Biochemist: The target is a putative Fis-like DNA-binding protein from a Betaproteobacteria bacterium.

Its sequence is: MSQNSGRPPRPEDTGIDETIRRSLDQYFKTLDGQQPHALYDMVIQAVERPLLDYVLAHYQGNISHAANALGITRNTLRKKLAQHQRSPAAISQRRASHSA

The starting minibinder is: QSIYDLILAMTKEQLEKVVKRFFKEAKGKEGEMQATLRKARKVASGELSSFSTAIHVEHIMSSLREMAAKAKGLKSPEAINAYVAKALEEALAQ

Co-folded model of the target and the binder:
């Protein structure tokens, strides 16, 4: 079946733009007409989780360094980690076990 | 272990059973349950990209939290998350 979008992908569209577009297409297809759940927050949470995981692992669980790199306060970072049910110790252990 | 990670550890059958249990207990809408089940099946298939998986899991988490809050009268995010996490852990042990 031919694609009928009328616009070929641009080089920058092969990255995150295309990933978001394809993922939302699948998401709406599986909704099958039902209402989405707070779509903005859902997408932001989906990006935020790996961002926080990466930065915490990079700084070995150091909240102060991670918060500074993220450009947010330590208190804000702690709140986001709690929302994602993450701890600095668990993230440090996760990095260590992954590095094999 | 986070609710996100617990969902990813579940088989299709385990996750579907939990979704059905939550919607039954809350007397949730059939259409919303079926949409959540379709997303659960897609996640369990292993065929989604990691970002698509994340979006689908976020919807499933939101559905389970909403149903838990409704069925159990829970209001605080901490209580809701604790209830959902416990139910997922129990389902994984089966």
């Amino acid at each position: 079946m031919s694609q009928n979008s009328g616009r070929p992908p641009r080089p920058e569209d092969t990255g995150i733009d295309e990933t978001i577009r394809r993922s939302l297409d699948q998401y709406f297809k599986t909704l099958d007409g039902q209402q989405p759940h707070a779509l903005y927050d859902m997408v932001i949470q989906a990006v935020e989780r790996p961002l926080l995981d990466y930065v915490l692992a990079h700084y070995q669980g150091n909240i102060s360094h991670a918060a500074n790199a993220l450009g947010i306060t330590r208190n804000t970072l702690r709140k986001k980690l709690a929302q994602h049910q993450r701890s600095p110790a668990a993230i440090s252990q996760r990095r260590a076990s992954h590095s094999a | 272990q986070s609710i996100y990670d617990l969902i990813l550890a579940m088989t299709k059958e385990q996750l579907e059973k939990v979704v059905k249990r939550f919607f039954k207990e809350a007397k949730g809408k059939e259409g919303e349950m079926q949409a959540t089940l379709r997303k659960a099946r897609k996640v369990a298939s292993g065929e989604l990209s990691s970002f698509s998986t994340a979006i689908h899991v976020e919807h499933i988490m939101s559905s389970l939290r909403e149903m838990a809050a409704k069925a159990k009268g829970l209001k605080s995010p901490e209580a809701i998350n604790a209830y959902v996490a416990k139910a997922l852990e129990e389902a994984l042990a089966q």

All structures and binding outcomes here are computed predictions, not assay results.

In the binder's helix 4, Ser52 hydrogen-bonds to target Ser23 and Gln26, while Glu58 lies against target Met42 and Gln45 and forms a salt bridge with Arg49. Does S52E+E58D give better affinity?

Structural biologist: No, far poorer predicted affinity. No reliable bound arrangement emerges, so contacts cannot explain it. Glutamate may crowd serine's site, or the shorter aspartate may miss Arg49.

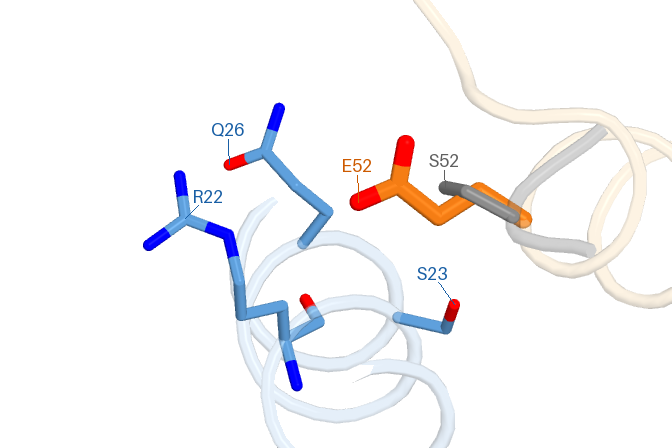
S52E near target Arg22, Ser23 and Gln26, with the old side chain gray, the new orange and target residues blue. Only one of the repeated predictions is pictured each time, with dashes for its possible hydrogen bonds; the text follows the consensus of the predictions, so the two can differ.

Biochemist: Binder Glu32, in helix 3, hydrogen-bonds to target His37. How should E32L+E58N rank against the parent sequence?

Structural biologist: Below it in predicted binding. Leu32 only grazes target Gln34, and Asn58 bonds to the backbone of target Met42. Losing the salt bridge and several His37 contacts may both matter.

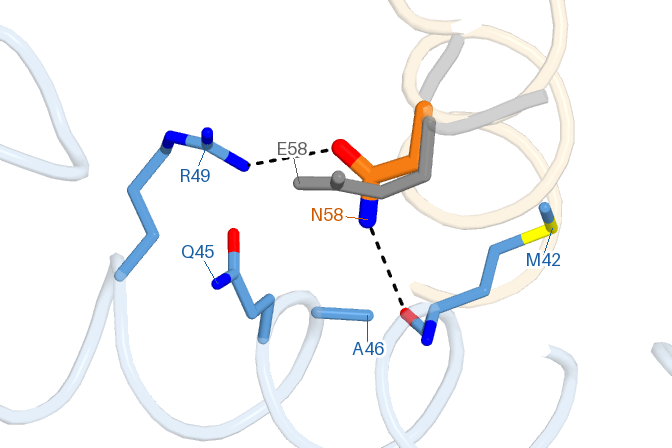
E58N near target Met42, Gln45, Ala46 and Arg49.

Biochemist: Binder His59, in helix 4, hydrogen-bonds to target Tyr27 and touches His37. Is H59W a stronger binder?

Structural biologist: No, it is predicted to be far weaker. Tryptophan touches target Tyr27, Leu31, His37 and Met42, but the hydrogen bond disappears. A small polar ring apparently suits this site better than extra bulk.

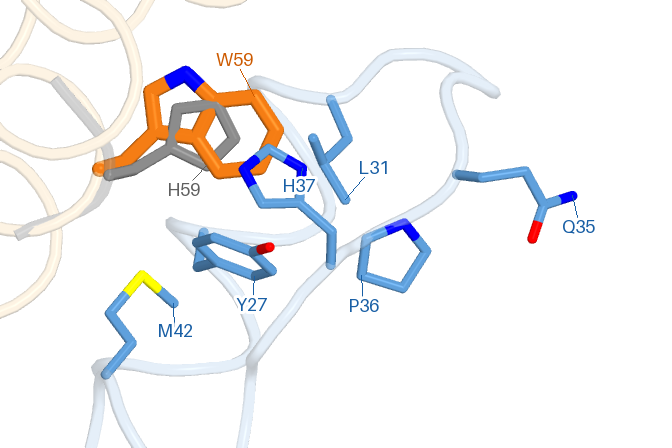
H59W near target Tyr27, Leu31, His37 and Met42.

Biochemist: E58A+S63R changes the binder's salt-bridging Glu58 and, further along helix 4, Ser63, which brushes target His37. Does affinity improve?

Structural biologist: No, modelled affinity is far poorer. Ala58 retains only target Met42, while Arg63 rests against target His37, which binder His59 leaves. The missing salt bridge is a plausible cause, but neither mutation is isolated.

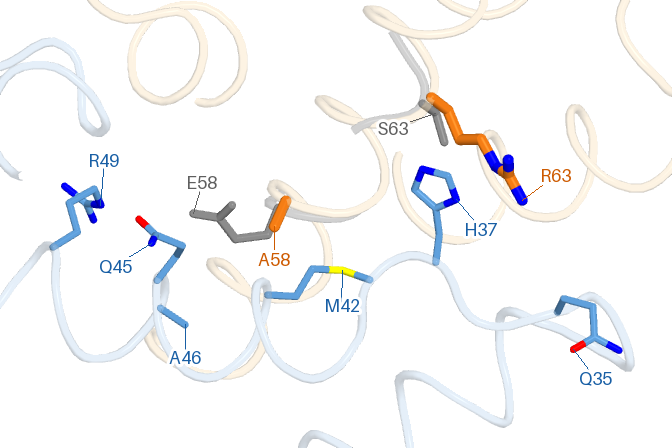
E58A+S63R near target His37, Met42, Gln45 and Arg49.

Biochemist: Ser2, in the binder's opening loop, touches target Gln85 and hydrogen-bonds to Arg86. Where does S2W rank?

Structural biologist: Below the parent sequence in the predictions. Trp2 scarcely reaches Gln85 and loses the Arg86 bond, and binder Ile3 loses its backbone bond to Gln85. The large ring probably disturbs this close approach.

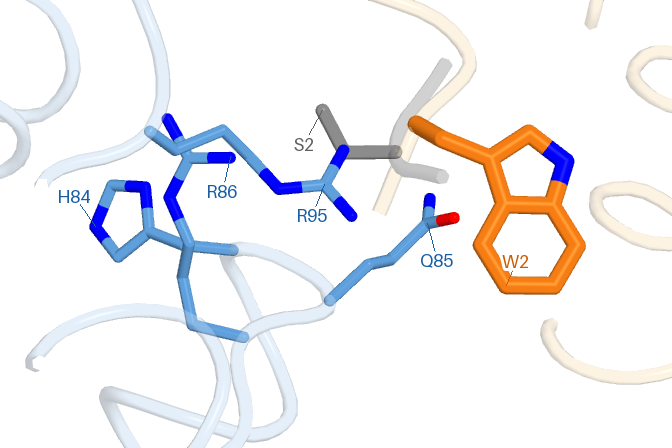
S2W near target His84, Gln85 and Arg86.

Biochemist: Binder Phe51, in helix 4, nestles among target Thr19, Ile20, Ser23, Ala46 and Val47. Is F51W stronger?

Structural biologist: No, it is expected to bind more weakly. Tryptophan keeps most of those neighbors but trades target Ala46 for Val43. This largely hydrophobic patch seems better shaped for phenylalanine.

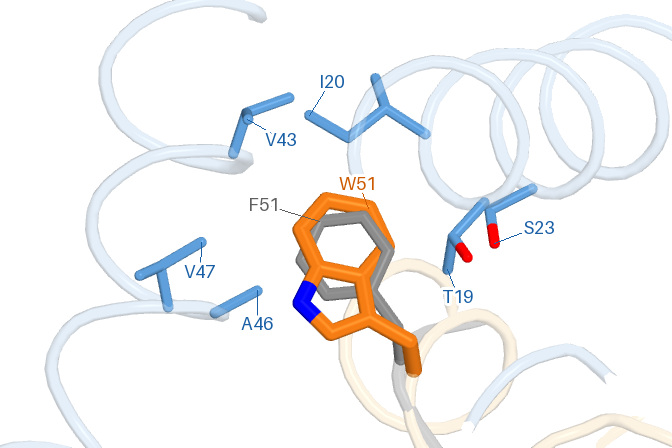
F51W near target Thr19, Ile20, Ser23, Val43, Ala46 and Val47.

Biochemist: Binder Gly31, in helix 3, skims target Gln34, as binder Ser63 does target His37. Does G31S+S63N improve affinity?

Structural biologist: No, computed affinity is poorer. Ser31 hydrogen-bonds to Gln34, but Asn63 makes no lasting contact and binder Ser62 loses its packing against His37. The new bond may not repay that loosening.

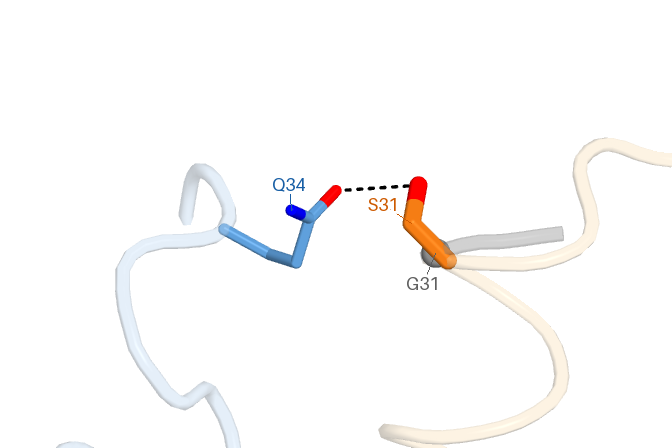
G31S near target Gln34.

Biochemist: How does E32L rank alone, replacing the glutamate that bonds to target His37?

Structural biologist: Below the parent sequence in modelled binding. Leu32's backbone bonds to target Gln34, but its side chain cannot hydrogen-bond. Binder His59 and Ser62 also lose packing against His37, suggesting that position 32 helps hold that target loop.

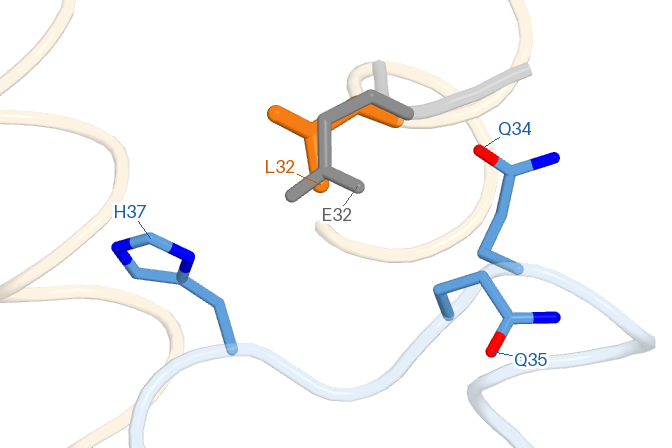
E32L near target Gln34, Gln35 and His37.

Biochemist: G31N+S63F changes the binder's light contacts with target Gln34 and His37. Is this design stronger?

Structural biologist: No, it is predicted to be weaker. Asn31 touches Gln34 and makes a backbone hydrogen bond, but Phe63 finds no stable partner. Binder Ala35 loses target Leu31 and Gln34, and binder His59 loses His37, which may outweigh the gain.

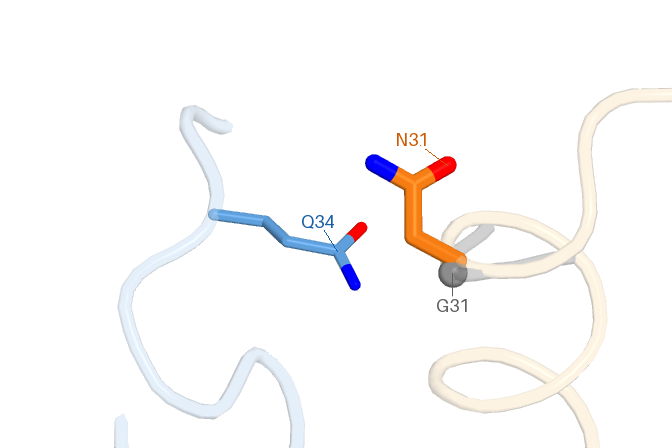
G31N near target Gln34.

Biochemist: E32Y+M67Q replaces binder Glu32, bonded to target His37, and Met67, a helix 4 residue without lasting target contact. Does affinity improve?

Structural biologist: Yes, predicted affinity is better, and this becomes the parent sequence. Tyr32 lies against His37, and binder Glu66 now touches and hydrogen-bonds to that histidine, while binder His59 and Ser62 release it. The aromatic ring may favor this rearrangement, although Gln67, still away from the target, could contribute indirectly.

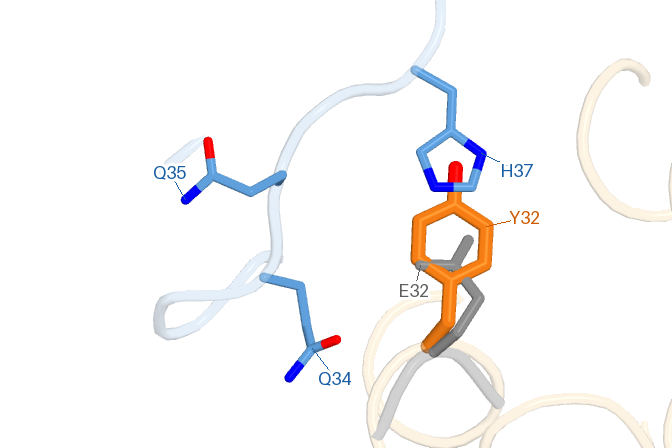
E32Y near target Gln34, Gln35 and His37.

Biochemist: Binder Ser62, in helix 4, now has no regular target partner. Where does S62R rank?

Structural biologist: Below the new parent sequence in predicted binding. Arg62 touches target Ala38 and forms a salt bridge with Asp41, but binder Glu66 loses its packing against target His37. The long arginine may disrupt a more valuable contact than it adds.

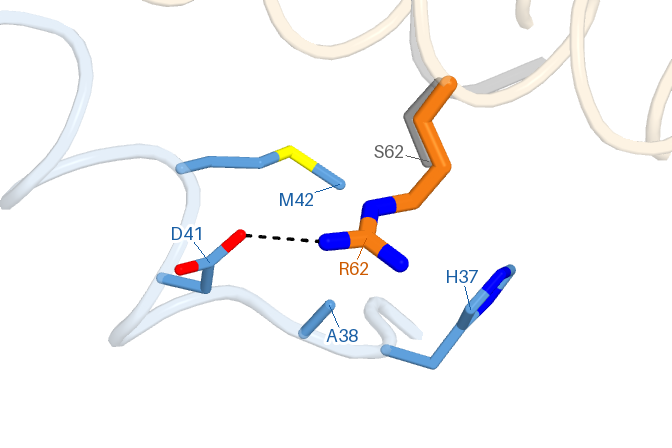
S62R near target His37, Ala38, Asp41 and Met42.

Biochemist: Binder Glu66, in helix 4, touches and hydrogen-bonds to target His37. Is E66H stronger?

Structural biologist: No, it is modelled as weaker. His66 keeps no consistent target contact, perhaps because it lacks glutamate's flexible reach and negative charge.

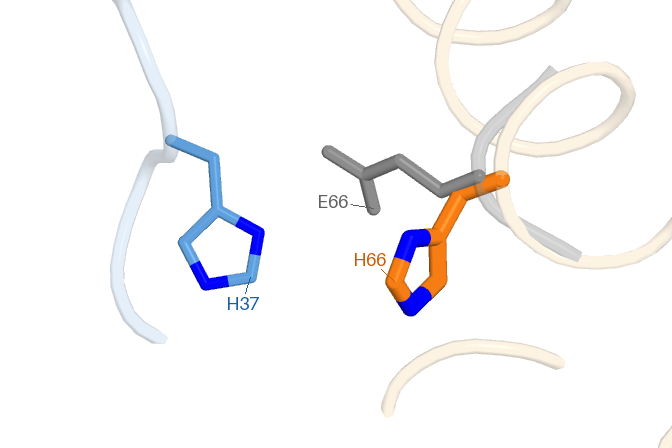
E66H with target His37.

Biochemist: Does E66Y, replacing that same partner of target His37, give better affinity?

Structural biologist: No, far poorer predicted affinity. The complex is too uncertain to read contacts from, but both replacements suggest that glutamate's carboxylate matters here.

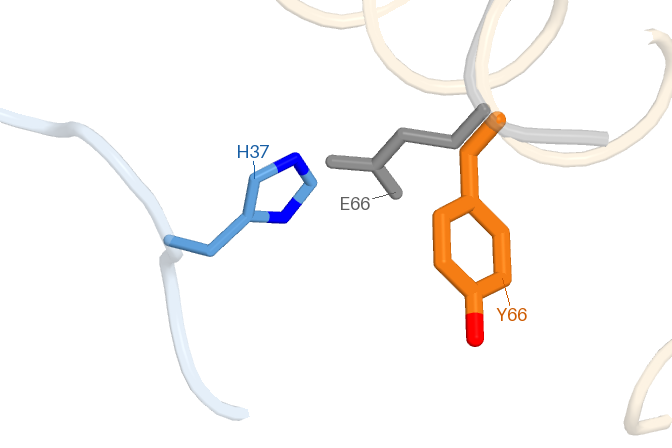
E66Y with target His37.

Biochemist: Binder Ser2 rests against target Gln85, and binder Tyr32 against target His37. How does S2D+Y32E rank?

Structural biologist: Below the parent sequence in computed binding. Asp2 gains salt bridges to target Arg49 and Arg86, but Glu32 merely grazes target Gln34. His37 leaves binder Glu66 and returns to binder His59 and Ser62. That suggests Tyr32 supports the Glu66 contact, though Asp2 may carry its own cost.

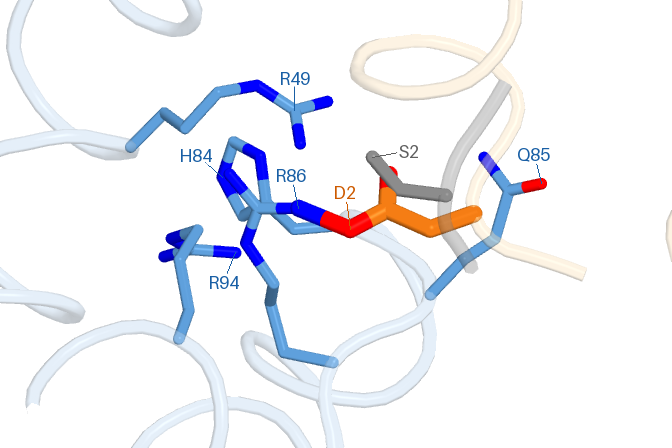
S2D near target Arg49, Gln85 and Arg86.

Biochemist: Binder Lys39, in helix 3, touches target Tyr27, Thr30 and Leu31, hydrogen-bonding to Thr30 and Tyr27's backbone. Is K39A stronger?

Structural biologist: Yes, it is predicted to be stronger, and it becomes the parent sequence. Ala39 hardly reaches Thr30, but binder Lys42 now hydrogen-bonds to that threonine and binder His56 settles against it. Alanine may spare the cost of partly burying a charge while letting its neighbors take over.

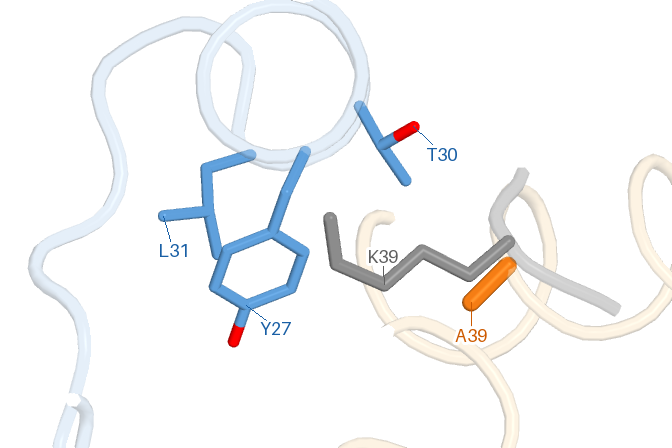
K39A near target Tyr27, Thr30 and Leu31.

Biochemist: Lys27, in a binder loop, makes no sustained target contact. Does K27G improve affinity?

Structural biologist: No, predicted affinity is about equal, so the parent sequence stays. Gly27 also sits away from the target, which probably explains the indifference.

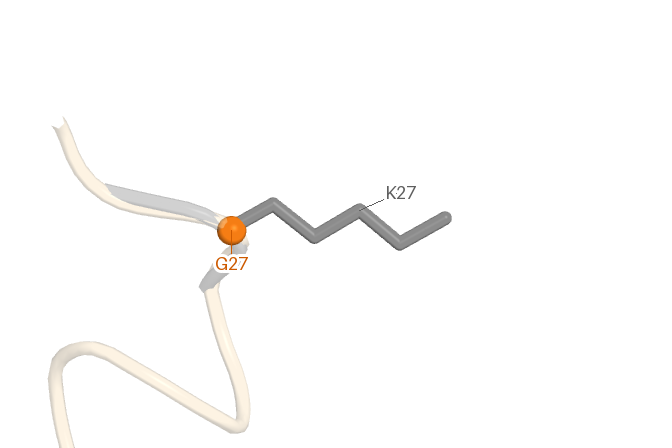
K27G, with no target residue close enough to draw.

Biochemist: Which design is best overall?

Structural biologist: E32Y+K39A+M67Q, predicted to bind far better than the start. Its sequence is: QSIYDLILAMTKEQLEKVVKRFFKEAKGKEGYMQATLRAARKVASGELSSFSTAIHVEHIMSSLREQAAKAKGLKSPEAINAYVAKALEEALAQ

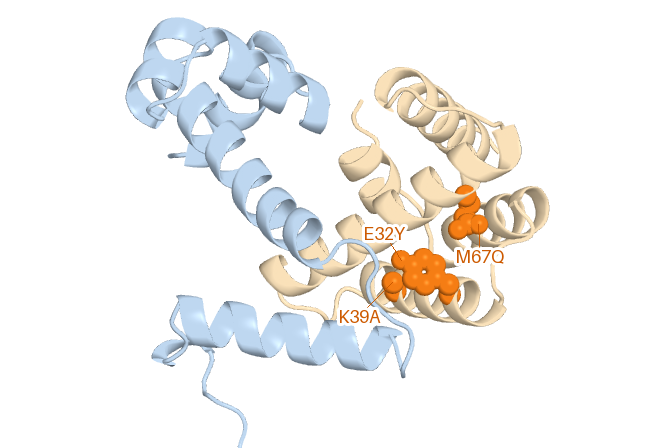
The final complex, with the target pale blue, the binder pale orange and the side chains changed by E32Y+K39A+M67Q as orange spheres.

Biochemist: What does this target want from a binder?

Structural biologist: The predictions favor a closely fitted hydrophobic center on binder helix 4: Phe51 against target Ile20, Ala46 and Val47, and Ile55, which no design varies, against target Tyr27, Met42 and Val43. Around it they favor well-placed polar groups, with binder His59 bonding to target Tyr27, binder Ser52 to target Ser23, and binder Glu58 pairing with target Arg49. The evidence for Ser52 and Glu58 comes only from combined mutations.

At the edges, they favor the binder's aromatic Tyr32 and acidic Glu66 holding target His37, a small residue at binder position 39 beside target Thr30, and serine at binder position 2 beside target Gln85 and Arg86. They disfavor tryptophan at binder positions 2, 51 and 59, leucine at 32, arginine at 62, and histidine or tyrosine at 66. Above all, they argue against adding contacts at the expense of the hold on target His37.